Interviewer: The target is a bacterial plasmid stabilization system protein: MAKVVWTGPALKDLEVIVRYIAMDSPRYAERFSKRLVQAPRVLKEYPSLGRVVPEYEMPNLRELIHGAYRIIYEIRQDTCYIEAIIHASRDLMMHYKPGQWDVTE

The starting binder is a nanobody: QVQLQESGGGLVQAGGSLRLSCTTSGFLISLSVLSWFRQAPGEEREFVGAINSLEDTTDYADSVKGRFTISRDNAKNTFYLQMNSLKTEDTAVYYCAKGKGTPNTRRPESYDYWGQGTQVTVSS

How does it sit?

Designer: Numbering each chain sequentially, Leu28 and Leu31 in CDR1 rest on the target helix carrying Leu14, Glu15 and Val18. In CDR2, Leu54 nestles against the target's Trp6, Leu11 and Val37, while Glu55 and Asp56 form salt bridges with its Lys44 and Arg41. Pro103 in CDR3 meets target Val5. All structures and effects here come from computation, not experiment.

Interviewer: What does tyrosine in place of the binder's Phe27 do?

Designer: It scores below the starting design, which remains the baseline. Phe27 only grazes target Glu15 and Arg19, and the tyrosine variant has no reliable pose, so the contacts don't explain the cost of the added hydroxyl.

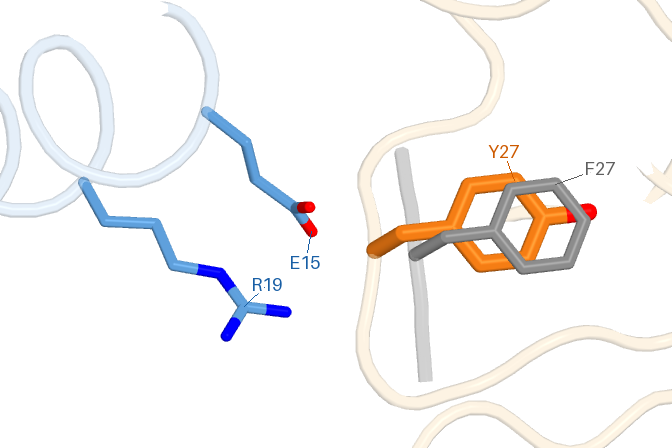
Tyrosine (orange) in place of Phe27 (gray), with target Glu15 and Arg19 in blue. Here and below, any dashes link polar atoms that lie close in one sampled model; the discussion ignores those that don't recur across predictions.

Interviewer: And valine in place of Leu28?

Designer: Computed binding goes down. Leu28 lies against target Glu15 and Val18, with a backbone hydrogen bond to Glu15. The valine variant cannot be placed with confidence, but its shorter side chain may not reach the helix as well.

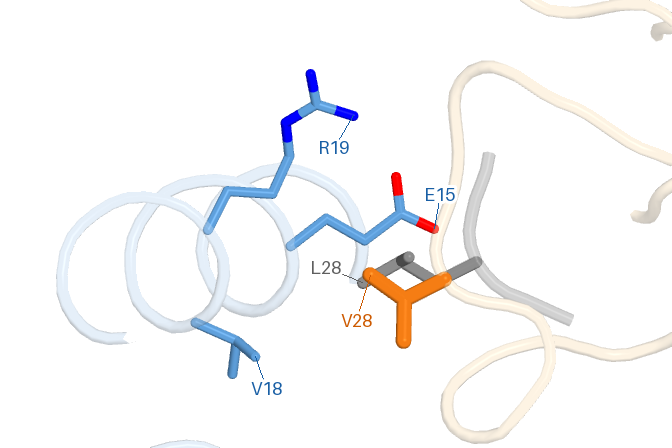
Valine in place of Leu28, with target Glu15, Val18 and Arg19.

Interviewer: What about phenylalanine in place of Leu28?

Designer: That is predicted to boost binding. The ring keeps the packing against target Glu15 and Val18 and extends to Arg19, although the backbone hydrogen bond is absent in this model. A broader side chain may cover the helix better. Phe28 joins the baseline.

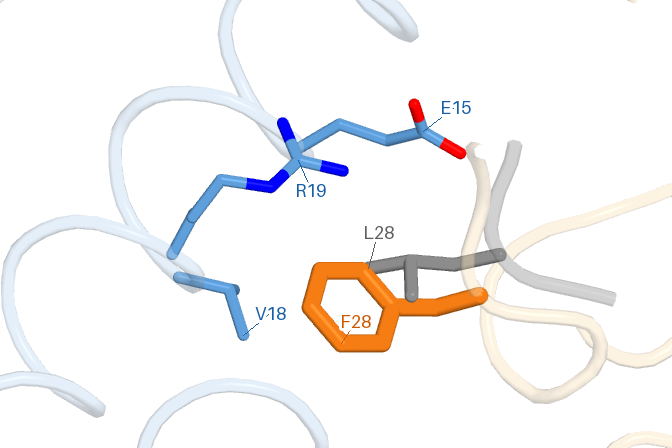
Phenylalanine in place of Leu28, with target Glu15, Val18 and Arg19.

Interviewer: In CDR3, how does arginine in place of Lys100 fare?

Designer: It scores below the baseline. Both residues are positive, and both form a backbone-to-backbone hydrogen bond with target Gly8, so the contacts leave the difference unexplained.

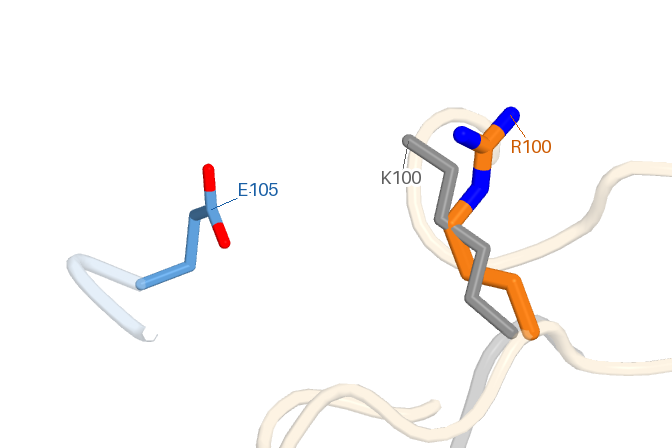
Arginine in place of Lys100, with target Glu105.

Interviewer: Histidine in place of Leu31?

Designer: The predicted effect is strongly negative. In the baseline, Leu31 presses against target Leu14, Val18 and Ser33; with histidine, no dependable pose emerges. A polar ring probably suits this largely hydrophobic patch poorly.

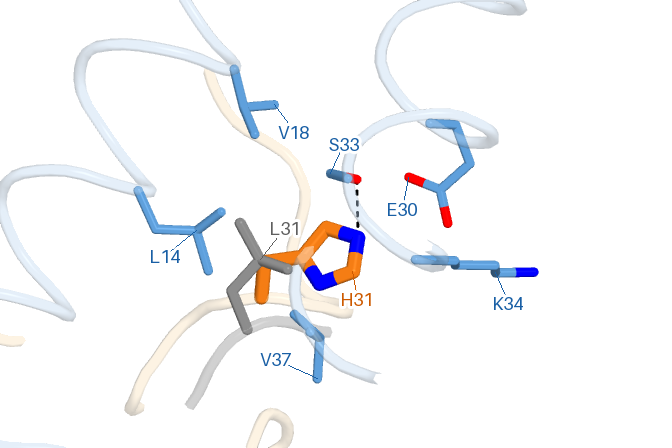
Histidine in place of Leu31, with target residues including Leu14, Val18 and Ser33.

Interviewer: What happens with valine in place of Thr102?

Designer: Computed binding drops. Thr102 rests against target Trp6, pairs with it backbone to backbone, and also hydrogen-bonds to that backbone through its side chain. Valine loses this and merely brushes target Thr104. It has nearly threonine's shape, which suggests the missing hydroxyl matters.

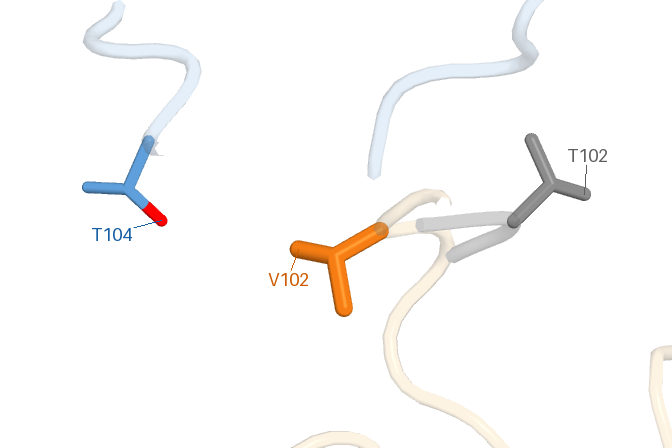
Valine in place of Thr102, with target Thr104 and the old binder overlaid on the new pose.

Interviewer: And serine in place of Gly101?

Designer: It scores above the baseline. Glycine only skims target Trp6, Thr7, Gly8 and Leu11, whereas serine settles against Thr7. A small side chain may fill a gap while making the loop less flexible. Ser101 is carried forward with Phe28.

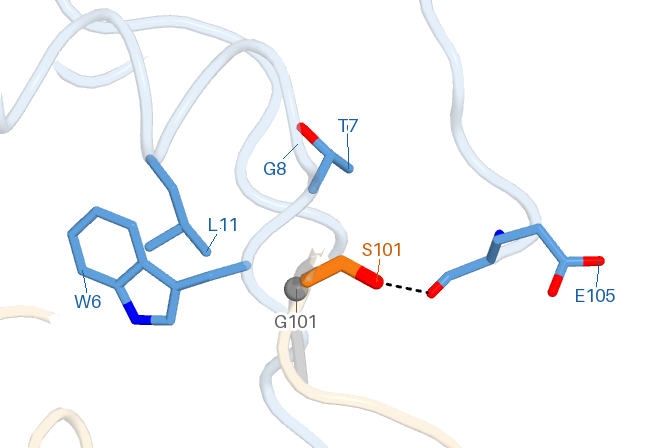
Serine in place of Gly101, with target Trp6, Thr7, Gly8 and Leu11.

Interviewer: What comes of tyrosine in place of Ser32?

Designer: It is predicted to diminish binding sharply. Ser32 has no consistent contact with the target, and the tyrosine variant's placement is uncertain. There may be too little room for a ring, though the contacts don't establish that.

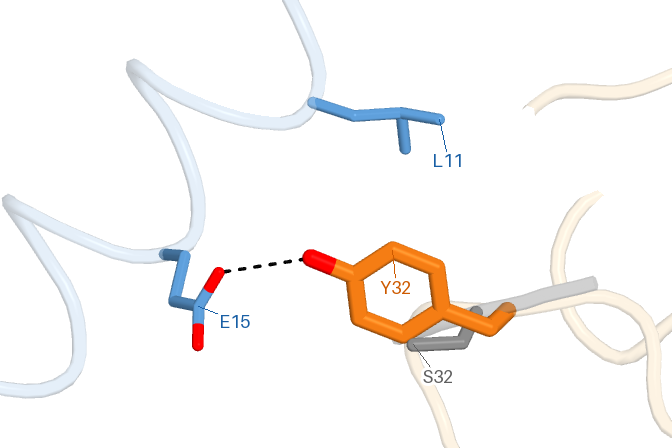
Tyrosine in place of Ser32, with target Leu11 and Glu15.

Interviewer: How about serine in place of Thr102?

Designer: That scores far below the baseline. Threonine's hydrogen bonds and packing with target Trp6 vanish, and nothing stable replaces them. Serine keeps the hydroxyl and valine keeps the branched shape, so the two rounds together suggest this position needs both.

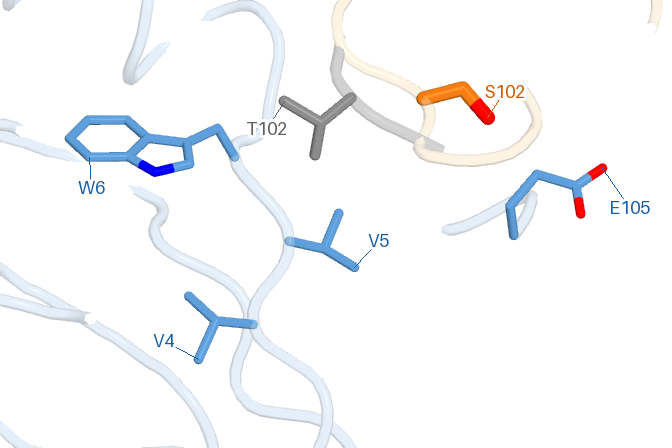
Serine in place of Thr102, with target Val4, Val5 and Trp6.

Interviewer: What if leucine goes back in place of Phe28?

Designer: Computed binding falls steeply. Here either residue touches target Glu15, Val18 and Arg19 and makes the backbone hydrogen bond to Glu15, so the contacts don't account for the gap. Its direction does agree with the earlier preference for phenylalanine.

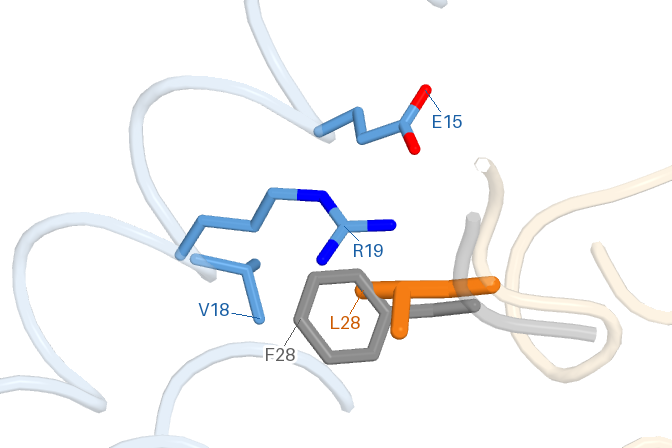
Leucine in place of Phe28, with target Glu15, Val18 and Arg19.

Interviewer: Proline in place of Ser101?

Designer: The predicted effect is large and negative. Serine leans on target Thr7, while the proline variant yields no trustworthy pose. Proline restricts the backbone and removes its amide hydrogen, which could distort this stretch of CDR3.

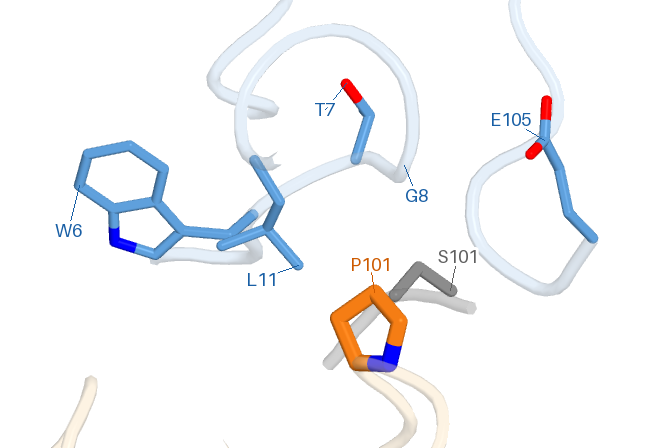
Proline in place of Ser101, with target Trp6, Thr7, Gly8 and Leu11.

Interviewer: And threonine in place of Ser101?

Designer: It scores far below serine. Threonine hydrogen-bonds to the backbone of target Trp6 and Gly8 and meets Leu11, but gives up the packing against Thr7. Its extra methyl may force a less favorable arrangement, so new contacts need not mean a better fit.

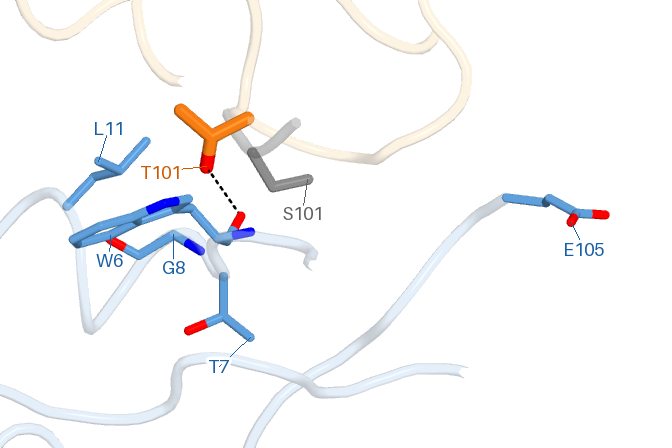
Threonine in place of Ser101, with target Trp6, Thr7, Gly8 and Leu11.

Interviewer: What does proline in place of Phe28 do?

Designer: This substitution is predicted to diminish binding greatly. Phe28 covers target Glu15, Val18 and Arg19, and with proline the pose is unresolved. Losing both the ring and the backbone's ability to donate a hydrogen bond to Glu15 is a plausible cause.

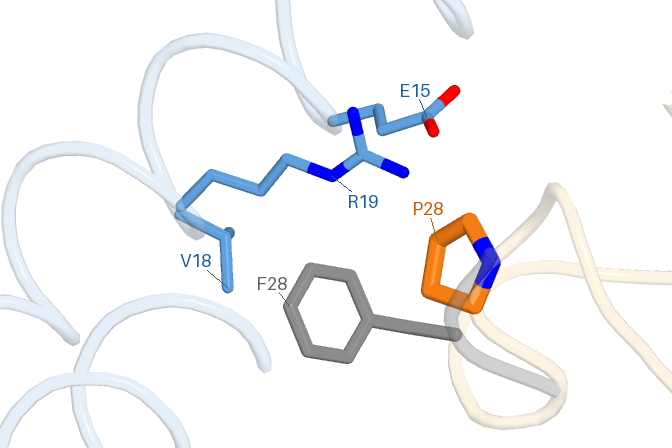
Proline in place of Phe28, with target Glu15, Val18 and Arg19.

Interviewer: Valine in place of Lys100?

Designer: Computed binding goes down a long way. In this baseline, Lys100 only brushes target Gly8 and Leu11. Valine makes a backbone-to-backbone hydrogen bond with Gly8, but the binder's Phe28 loses its bond to target Glu15. A change in CDR3 may therefore disturb how CDR1 sits.

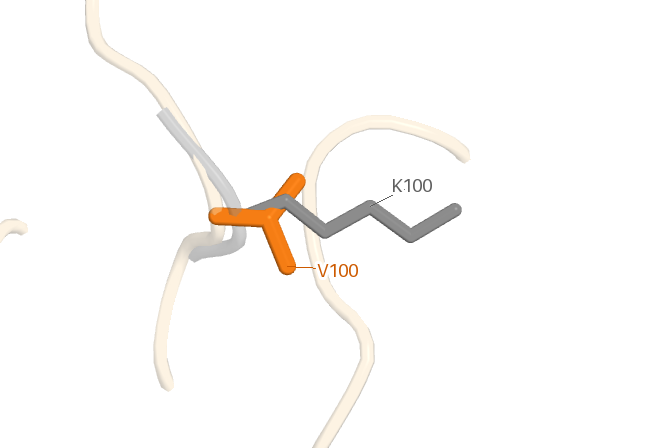
Valine in place of Lys100, with no target residue near enough to draw.

Interviewer: How does tyrosine in place of the binder's Asn104 fare?

Designer: It scores far below the baseline. Asparagine has only a glancing contact with target Glu105, and tyrosine finds no lasting partner. So small a change in contacts doesn't explain so large a drop.

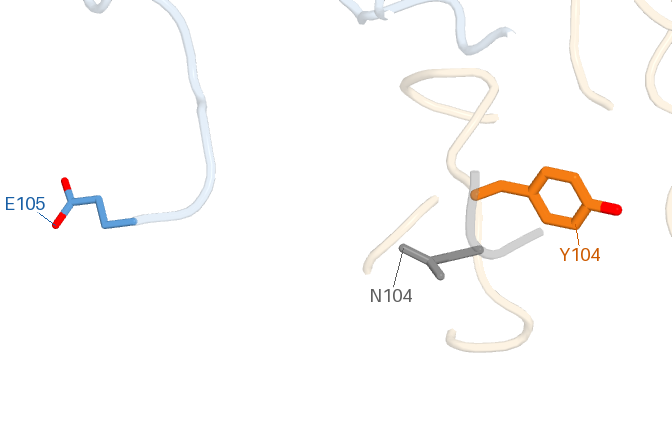
Tyrosine in place of Asn104, with target Glu105.

Interviewer: And glutamate in place of Pro103?

Designer: The predicted effect is positive. Glutamate preserves proline's packing against target Val5 and adds a hydrogen bond to target Tyr81. Its methylene groups can lie on the valine while its carboxylate reaches the tyrosine hydroxyl, which probably explains the gain. Glu103 enters the baseline.

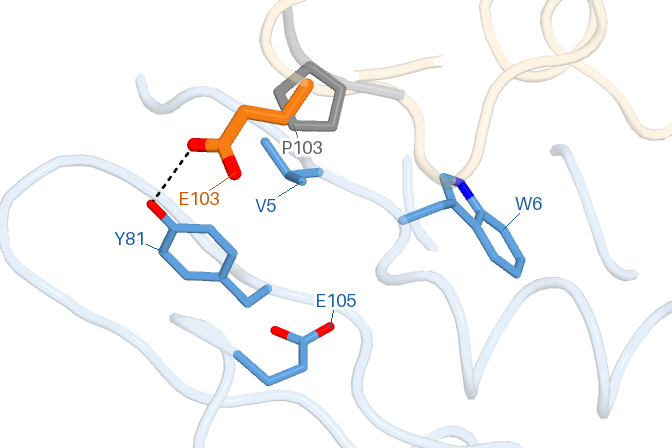
Glutamate in place of Pro103, with target Val5, Trp6 and Tyr81.

Interviewer: In CDR2, what about histidine in place of Glu55?

Designer: Computed binding is essentially unchanged. The salt bridge with target Lys44 gives way to packing against target Val4 and a hydrogen bond to its backbone. The exchange appears roughly even, and Glu55 stays.

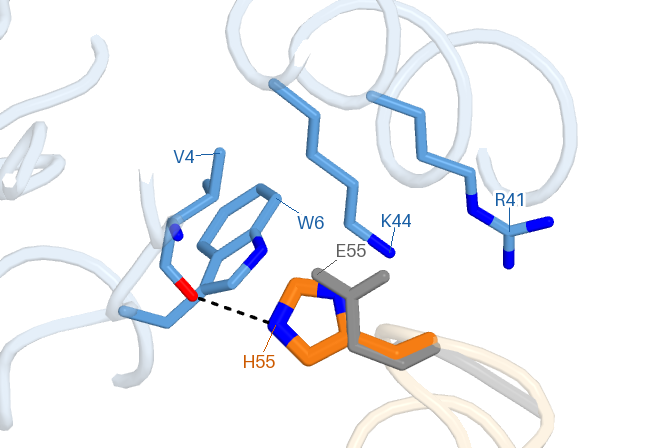
Histidine in place of Glu55, with target Val4, Trp6, Arg41 and Lys44.

Interviewer: Aspartate in place of Gly26?

Designer: It scores about level with the baseline. Either residue only skims target Glu15 and Arg19, so the added charge seems to find no firm partner. Gly26 is retained.

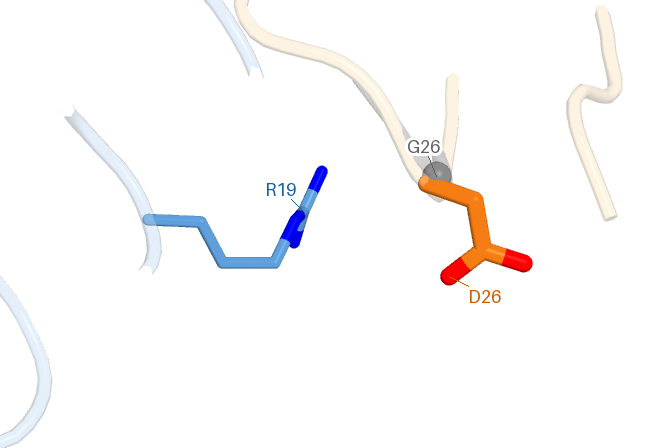
Aspartate in place of Gly26, with target Arg19.

Interviewer: Which design comes out best overall?

Designer: The one with phenylalanine in place of Leu28, serine in place of Gly101 and glutamate in place of Pro103. It scores far above the start, and its interface is predicted with confidence.

Its sequence is: QVQLQESGGGLVQAGGSLRLSCTTSGFFISLSVLSWFRQAPGEEREFVGAINSLEDTTDYADSVKGRFTISRDNAKNTFYLQMNSLKTEDTAVYYCAKGKSTENTRRPESYDYWGQGTQVTVSS

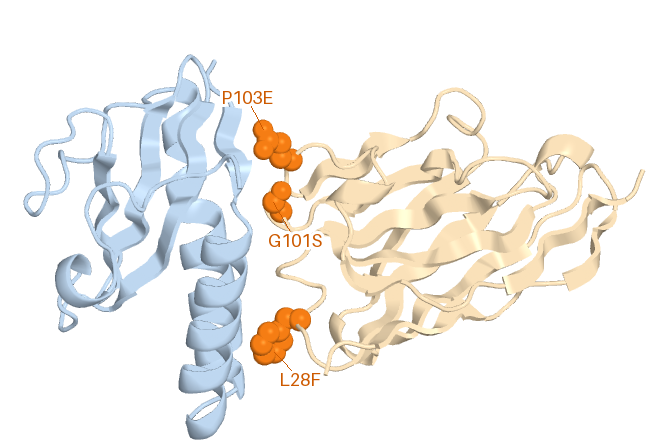
The whole final complex, with the target pale blue, the binder pale orange and the side chains that differ from the start as orange spheres.

Interviewer: So what does this target want from a binder?

Designer: Along the target helix from Leu14 to Arg19, the predictions favor hydrophobic cover, with phenylalanine at binder position 28 and leucine at 31. Beside target Val5, Trp6 and Thr7, they favor a closely fitted CDR3: a small serine at 101, threonine's hydroxyl and branch at 102, and a glutamate at 103 that reaches target Tyr81.

In CDR2, Leu54 covers a hydrophobic patch and Asp56 pairs with target Arg41, though no round tests either. Position 55 accepts glutamate or histidine about equally.

The predictions disfavor smaller side chains at 28, histidine at 31, proline or threonine at 101, and valine or serine at 102. They also disfavor arginine or valine at 100 and tyrosine at 27, 32 or 104, so a binder residue with little target contact is not necessarily free to change.